Interviewer: The starting design is an antibody Fv against an RNA-binding S4 domain-containing protein from a Nitrospinota bacterium.

The target: MRLDLFLTVSRLVKRRSAARSLIDRGGVRLAGSPVKAGRKLAEGDELEITLGRRELRIRVLGFAGRGAAKAAARELYEVLEERLAEETPPGEDASPGEIGGPIDFLEGR

The Fv: VH: EVQLVESGGGLVQPGGSLRLSCAASGFFIIFHAIHWVRQAPGKGLEWVASIDQLQDDISYADSVKGRFTISADTSKNTAYLQMNSLRAEDTAVYYCARSLRGTFQYWGQGTLVTVSS VL: DIQMTQSPSSLSASVGDRVTITCRASQSIDDYLAWYQQKPGKAPKLLIYSASSLQSGVPSRFSGSRSGTDFTLTISSLQPEDFATYYCQQNLDFPLTFGQGTKVEIK

The predicted pose of the binder on its target:
């Protein structure tokens, strides 16, 4: 499955265009290296993903079609490592103290 | 080590309110789905609510919609269940749990809520 | 909503017996099914995930299987520590739903 599609089907990113934007700005690495949106993933691949202030390393566990239910989408990967980055400089992103509802963090913007 | 510790249970009258806390350690709750599951005395398990900040999703059982609110405070690494308009049928042990592979691998010890006049 | 119908509600068995517990989903849930064990006064413990995958640290006498919308938990040789209540749970979609439970008692 393509990387950009996987990020969308797994609901790590809401839209495929947003997934491509994240990838294009270096927000996803495979084995420490930048990857292209079209990279075909395999089970067991480990991805390093930066979603705003959230940094995570995941293992791909499986693949599903676009119609996967919300609960099932969470099963497509395993979080191996997680870190909250320090507050970003003013003018880039909202400060940590302005964390809105849960939805805002899943866009990867 | 992953741990979940519930608190805030107690005796409350019908129509009253209570807030349960689920303090997490060994992981950041902003990366994981946190769930509340309850069990009335002598009864089975019932899912109540979920918050998944990584998936940007909140869900409630129909039996609690409009009365209960699940939330999280990332600075305290704690999830909450605000329970309003409590009824006798809400009497239960309330567990918080973290899911892995869509299943509940990590559970707290539970906190008892008794709704009685 | 996806309903899980679990049977039997209780059973009596002796140490060494083969025990079989079933759950039926009201619609297709593929392999999005888990089995839990619960002892009195304790939180549930995950035994099986994805219908047939054994959770780490769970004895190999436990196994899960699927045939269509019918799911089975099997204990191949019942041990004294296996007397408990067992629950199935679907994790395909919200609301997440459990079976009613099966109490396994000493004969």
């Amino acid at each position: 499955m393509r990387l950009d599609l996987f990020l969308t089907v797994s609901r790590l990113v809401k839209r495929r265009s947003a997934a491509r934007s994240l990838i294009d700005r270096g927000g996803v690495r495979l084995a420490g290296s930048p990857v292209k949106a079209g990279r075909k993933l395999a089970e067991g691949d480990e991805l390093e993903i930066t979603l705003g202030r959230r940094e995570l390393r995941i293992r791909v566990l499986g693949f599903a079609g676009r119609g996967a239910a919300k609960a099932a989408a969470r099963e497509l990967y395993e979080v191996l490592e997680e870190r909250l980055a320090e507050e970003t400089p003013p003018g880039e992103d909202a400060s940590p103290g302005e964390i809105g509802g849960p939805i805002d963090f899943l866009e990867g913007r | 080590e992953v741990q979940l510790v519930e608190s805030g249970g107690g005796l409350v009258q019908p129509g009253g309110s209570l807030r349960l806390s689920c303090a997490a350690s060994g992981f950041f709750i902003i990366f994981h789905a946190i769930h509340w599951v309850r069990q009335a005395p002598g009864k089975g398990l019932e899912w109540v609510a979920s918050i998944d900040q990584l998936q940007d999703d909140i869900s409630y059982a129909d039996s609690v919609k409009g009365r209960f609110t699940i939330s999280a405070d990332t600075s305290k690494n704690t999830a909450y269940l605000q329970m309003n308009s409590l009824r006798a049928e809400d009497t239960a042990v309330y567990y918080c749990a973290r899911s892995l592979r869509g299943t509940f691998q990590y559970w707290g010890q539970g906190t008892l809520v008794t709704v009685s006049s | 909503d996806i309903q899980m119908t679990q049977s039997p509600s209780s059973l009596s068995a002796s140490v060494g017996d083969r025990v079989t517990i079933t759950c039926r989903a009201s619609q297709s849930i593929d392999d999005y099914l888990a089995w839990y064990q619960q002892k009195p006064g304790k939180a549930p413990k995950l035994l099986i995930y994805s219908a047939s995958s054994l959770q780490s640290g769970v004895p190999s006498r436990f196994s899960g299987s699927r045939s269509g919308t019918d799911f089975t938990l099997t204990i191949s040789s019942l041990q004294p520590e296996d007397f408990a209540t067992y629950y199935c749970q679907q994790n395909l979609d919200f609301p997440l739903t459990f079976g009613q439970g099966t109490k396994v008692e000493i004969k």

How does it sit?

Designer: Heavy-chain CDR-H1 lies against target strand residues including R54, L56 and E82, CDR-H2 reaches K70 and R74, and the light chain covers A69 to A72. H: and L: mark the antibody chains, each numbered sequentially; target residues have no prefix. Every structure and binding outcome here is computed, and none is measured.

Interviewer: Could D to V at position H:52, in CDR-H2, cost the binder some grip?

Designer: No, the predicted grip tightens greatly, so we keep it. Aspartate's salt bridge with R74 goes and valine finds no stable partner, but the pose shifts, bringing H:F28 against R54 and R83, and H:F31 against L12. Removing the charge may allow a better overall fit.

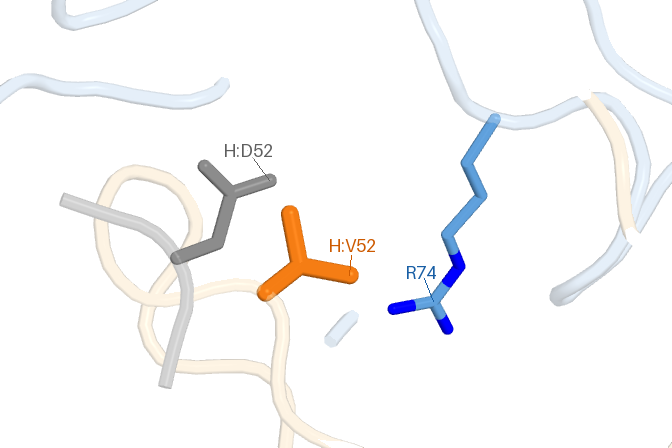
D to V at H:52 near R74, with the old side chain gray, the new one orange and target residues blue. Each close-up shows one of several predicted models, with close polar atoms joined by dashes; some don't hold up in repeat predictions, and the text doesn't count them.

Interviewer: Does D to Y at position L:93, in CDR-L3, do anything to binding?

Designer: Yes, it strengthens predicted binding and carries forward. A salt bridge with K70 gives way to contact with both A69 and K70, whose nonpolar parts plausibly suit a ring.

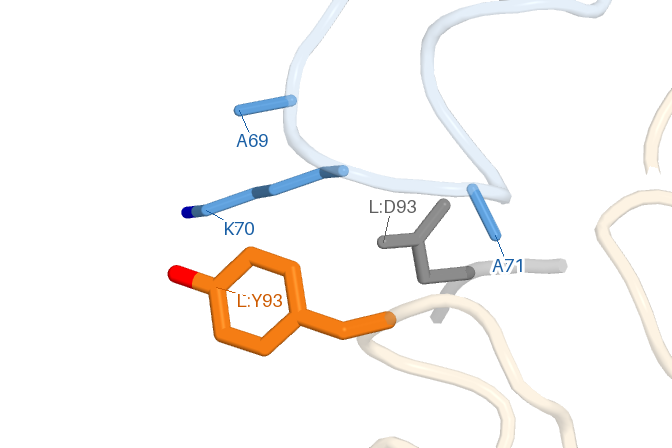
D to Y at L:93, with A69, K70 and A71.

Interviewer: How does I to T at position H:30, with L to I at L:92, rank against the best design so far?

Designer: Above it in predicted binding, so both stay. H:30 remains peripheral, and L:92 keeps its K70 contact and backbone hydrogen bond with A71. H:Q53 gains hydrogen bonds to the L76 and Y77 backbone, but neither substitution can be credited separately.

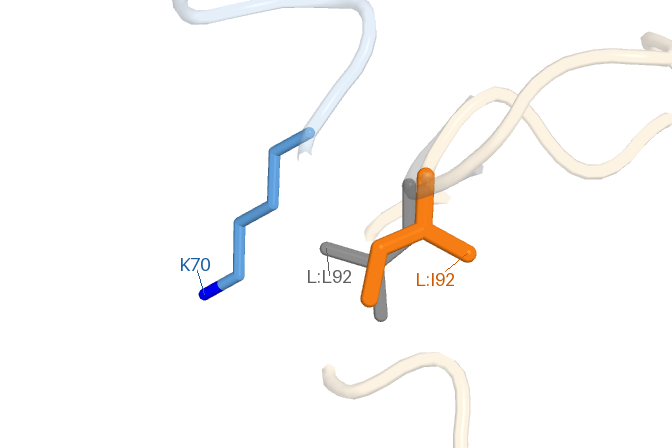
L to I at L:92, with K70.

Interviewer: Is the variant with H to V at position H:32, in CDR-H1, a poorer binder?

Designer: Yes, far poorer by prediction, with no reliable placement. Histidine rests against V79 and hydrogen-bonds to E82; valine's side chain cannot make that bond, which probably matters.

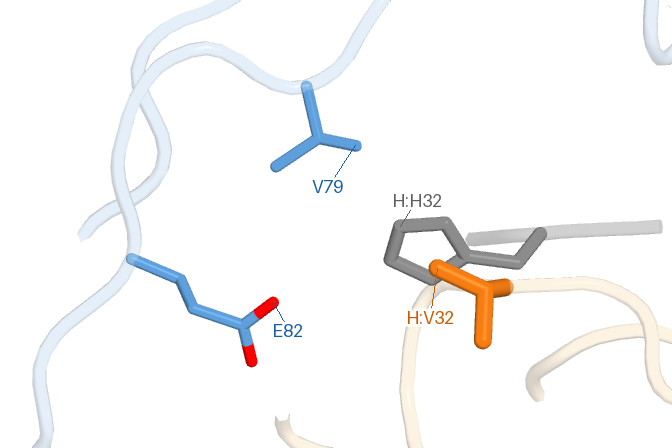
H to V at H:32, with V79 and E82.

Interviewer: Could F to R at position H:27, with R to V at H:101, loosen the grip?

Designer: Yes, the modelled grip loosens sharply, and the pose becomes uncertain. H:F27 only grazes E82, whereas H:R101, in CDR-H3, lies against L61 and A72 and bonds to E75 through its backbone. Either substitution could be responsible.

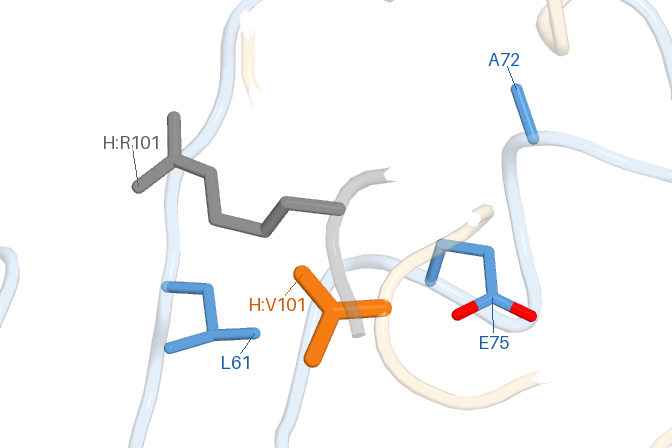
R to V at H:101, with L61, A72 and E75.

Interviewer: Does Q to M at position H:53, with D to F at H:57, affect binding?

Designer: Yes, it weakens predicted binding. Methionine loses glutamine's hydrogen bonds to L76 and Y77, phenylalanine touches R74 without aspartate's salt bridge, and the pose shifts. Lost polar pairing in CDR-H2 may be the cost.

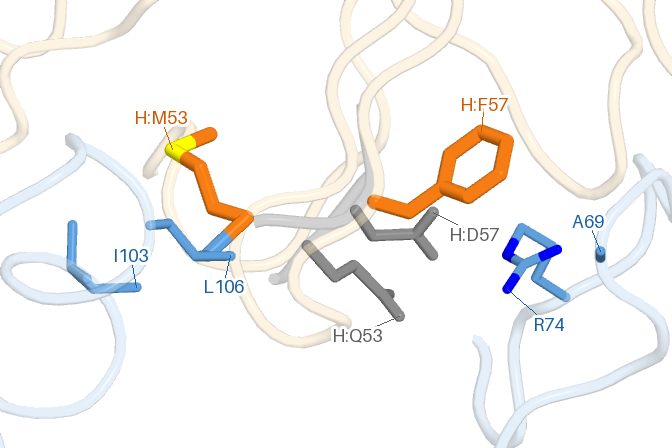
Q to M at H:53 and D to F at H:57, with A69 and R74, the old binder overlaid on the new pose.

Interviewer: Where does F to L at position L:94 rank?

Designer: Far below the best design so far, by prediction. Leucine keeps the A71 contact but loses R74, and H:D57's salt bridge with R74 goes too. The ring may hold that arginine in place.

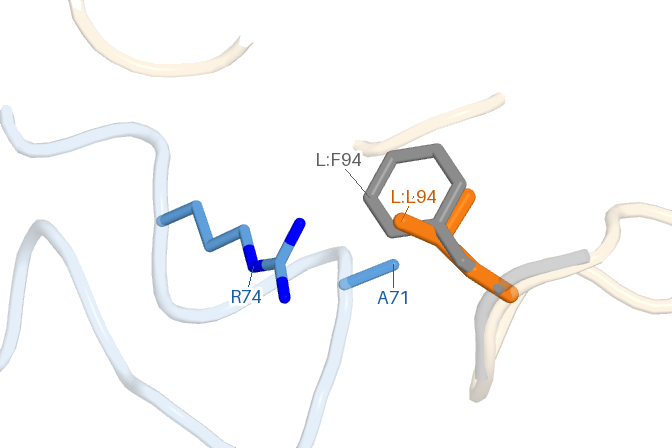
F to L at L:94, with A71 and R74.

Interviewer: Does R to D at position H:101 make a poorer binder?

Designer: Yes, a much poorer one is expected, with no trustworthy pose. Like valine, aspartate is short and probably cannot span L61 and A72; it also brings negative charge toward E75.

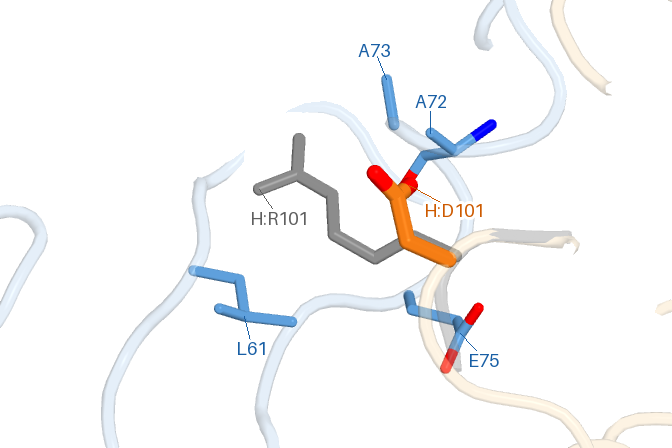
R to D at H:101, overlaid on the earlier pose, with L61, A72 and E75.

Interviewer: Could T to S at position H:30, with L to R at L:96, cost some grip?

Designer: Yes, a great deal in the prediction. Both positions only skim the target before and after, but the pose shifts and H:Q53 loses its hydrogen bonds. Arginine may fit poorly near A72 and A73, though its effect is not isolated.

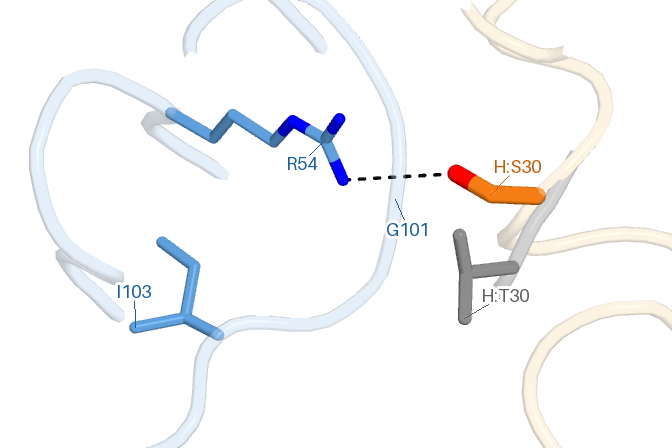
T to S at H:30, with R54, G101 and I103.

Interviewer: Does F to Y at position H:27, with Q to M at H:53, change binding?

Designer: Yes, modelled binding weakens. Tyrosine brushes E82 as phenylalanine does, while methionine again gives up the hydrogen bonds and the pose moves. Methionine is suspect, but both its variants carry another substitution.

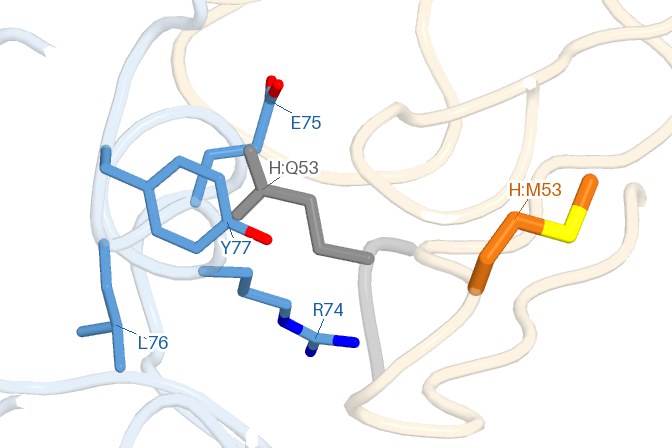
Q to M at H:53, with E75, L76 and Y77.

Interviewer: How does Q to F at position H:53 rank?

Designer: About level in predicted binding, so glutamine stays. Phenylalanine loses the same bonds, while H:L54 gains L12 and H:Q55 bonds to the V9 and S10 backbone. Glutamine's bonds therefore look replaceable, and losing them cannot fully explain the methionine results.

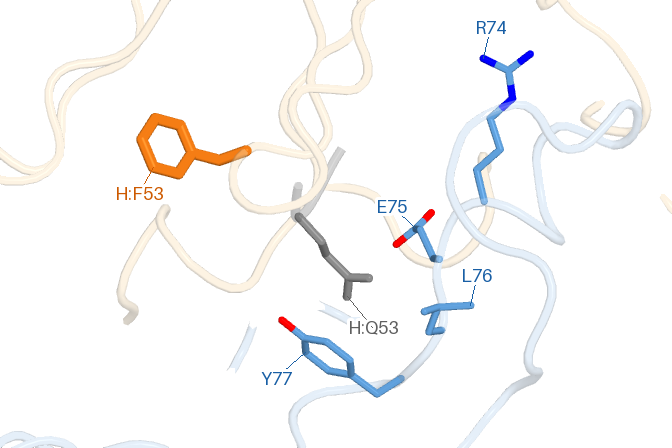
Q to F at H:53, with E75, L76 and Y77.

Interviewer: Is the variant with F to Y at position H:31 and V to M at H:52 a poorer binder?

Designer: No, it is predicted to bind better and becomes the best design so far. Tyrosine retains L12, L51, R54 and L56 but drops Y77, and H:52 trades R74 for E75. H:Q53's bonds go, while H:T30 bonds to R54 and H:Q55 to the S10 backbone. The gain belongs to the pair.

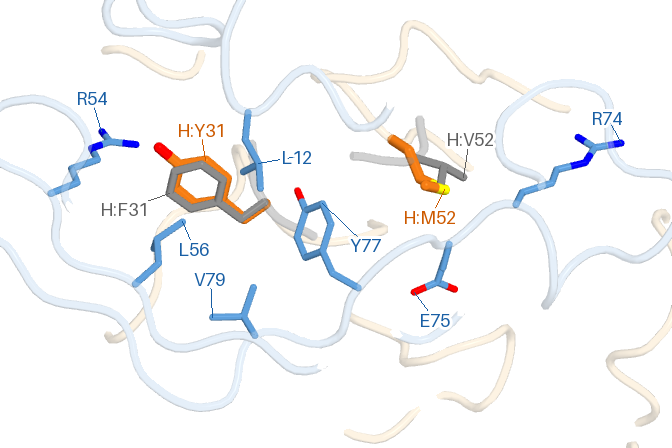
F to Y at H:31 and V to M at H:52, with L12, R54, L56, R74 and E75.

Interviewer: Could F to I at position H:27 loosen the grip?

Designer: Yes, severely in the model. Isoleucine makes fuller contact with E82, yet H:H32 stops resting against it, and the bonds from H:T30 to R54 and H:R101 to A72 disappear. Phenylalanine may support the shape of CDR-H1.

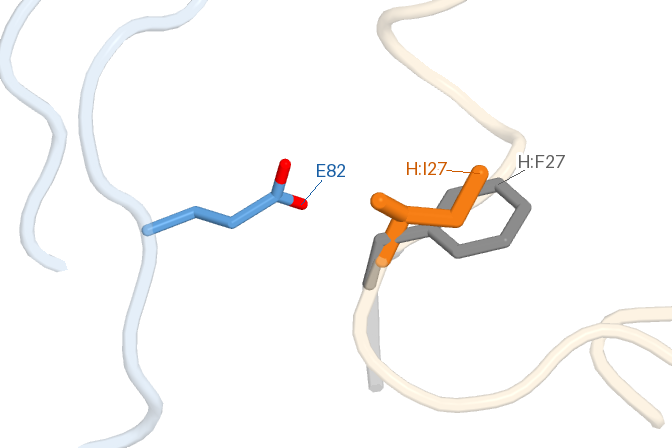
F to I at H:27, with E82.

Interviewer: Does Q to Y at position H:55, with L to I at L:96, do anything?

Designer: Yes, predicted binding falls steeply, leaving no dependable pose. H:Q55 bonds to the S10 backbone, where a ring may not fit, while L:L96 scarcely reaches A71. Their effects cannot be separated.

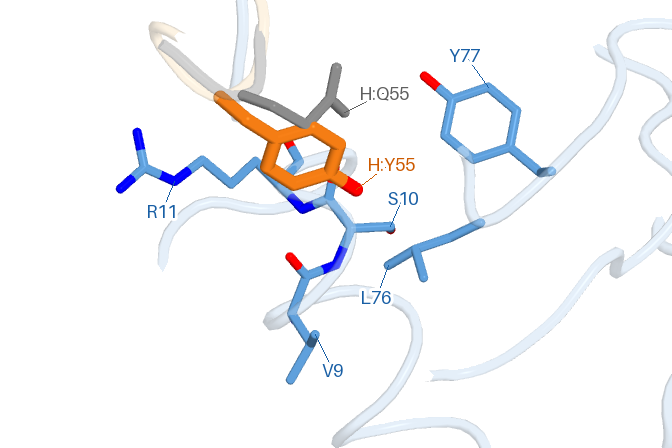
Q to Y at H:55, overlaid on the earlier pose, with V9, S10 and R11.

Interviewer: Where does L to W at position H:54 rank?

Designer: Far below the best design so far in modelled binding. Leucine nestles against R11 and L12; tryptophan meets Y77 instead, and the H:T30 and H:R101 bonds to R54 and A72 vanish. It is probably too bulky.

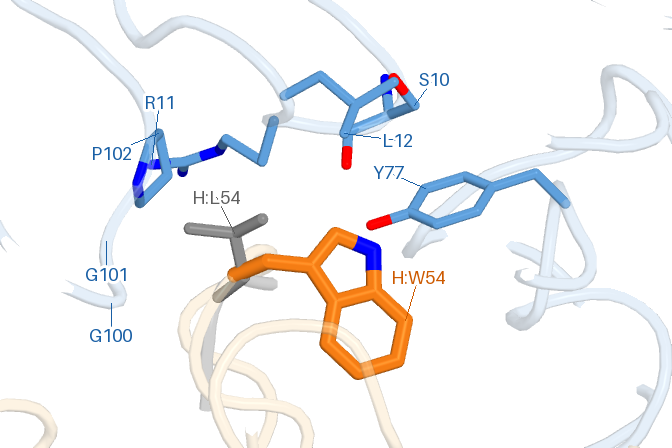
L to W at H:54, with R11, L12 and Y77.

Interviewer: Does L to W at position H:100, with Y to I at L:93, make a poorer binder?

Designer: Yes, far poorer by prediction, with no convincing placement. Tryptophan might crowd E78, which leucine touches, or isoleucine might cover A69 and K70 less well than tyrosine.

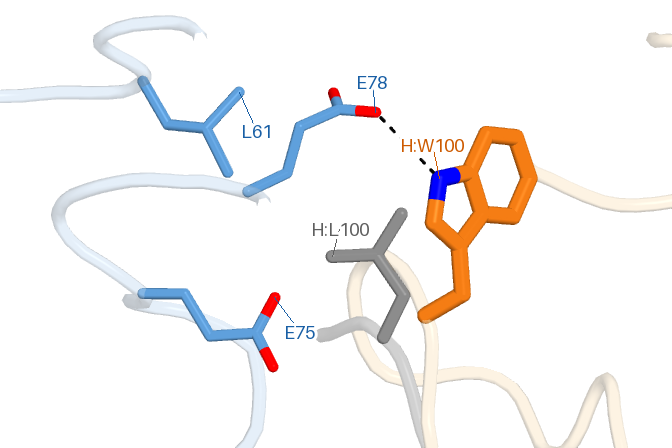
L to W at H:100, with L61, E75 and E78.

Interviewer: Could Y to S at position H:31 cost some grip?

Designer: Yes, the expected loss is large, and no clear pose emerges. Serine is presumably too small for the largely hydrophobic patch of L12, L51, R54 and L56 that either aromatic residue covers.

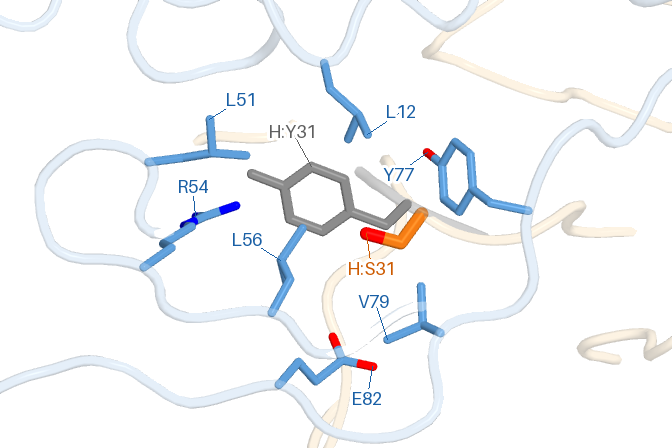
Y to S at H:31, overlaid on the earlier pose, with L12, L51, R54 and L56.

Interviewer: Does M to D at position H:52, with L to I at H:54, affect binding?

Designer: Yes, it greatly weakens predicted binding. Aspartate sits near the like-charged E75, which methionine touches, and isoleucine keeps R11 but swaps L12 for P102. Repulsion would fit the earlier gain from removing this aspartate, though isoleucine may contribute.

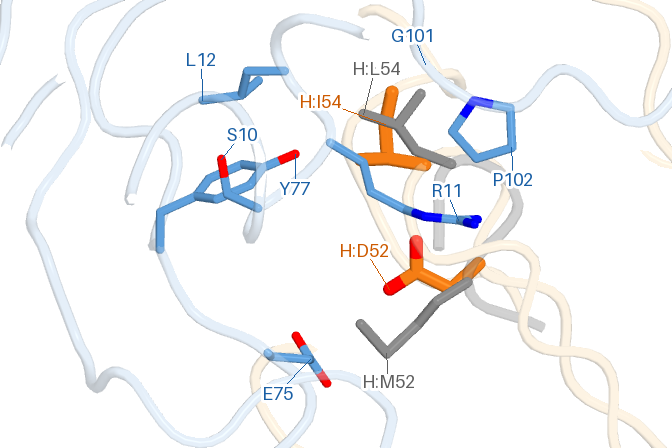
M to D at H:52 and L to I at H:54, with R11, L12, E75 and P102.

Interviewer: Which design comes out best overall?

Designer: The one carrying H:T30, H:Y31, H:M52, L:I92 and L:Y93. It is predicted to bind far better than the start, with a confidently modelled interface.

Its sequence: VH: EVQLVESGGGLVQPGGSLRLSCAASGFFITYHAIHWVRQAPGKGLEWVASIMQLQDDISYADSVKGRFTISADTSKNTAYLQMNSLRAEDTAVYYCARSLRGTFQYWGQGTLVTVSS VL: DIQMTQSPSSLSASVGDRVTITCRASQSIDDYLAWYQQKPGKAPKLLIYSASSLQSGVPSRFSGSRSGTDFTLTISSLQPEDFATYYCQQNIYFPLTFGQGTKVEIK

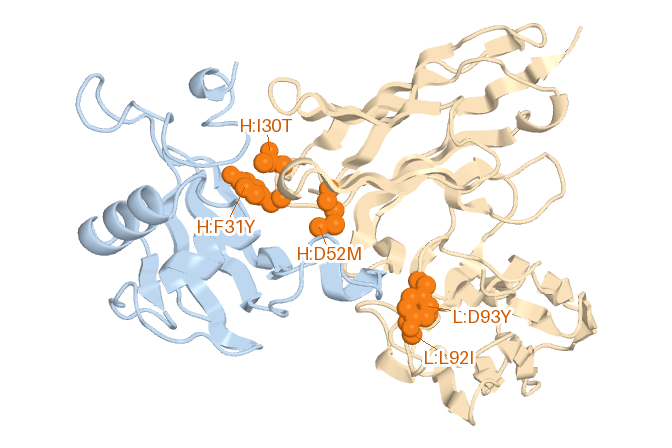
The final complex, with the target pale blue, the binder pale orange and side chains that differ from the start as orange spheres.

Interviewer: What does this target want from a binder?

Designer: The predictions favor an aromatic residue at H:31 over L12, L51, R54 and L56, with H:F28 and the hydrogen-bonding H:H32 at E82, and phenylalanine retained at H:27. In CDR-H2, they favor an uncharged, hydrophobic H:52 and leucine at H:54 beside R11 and L12. The long H:R101 spans L61 and A72, while rings at L:93 and L:94 cover A69 to A71 and R74.

They argue against aspartate at H:52 or H:101, smaller side chains at H:31, H:32 or L:94, and tryptophan at H:54. Support for keeping H:Q55, H:D57, H:L100 and L:L96 is less certain, because those positions change only in paired substitutions.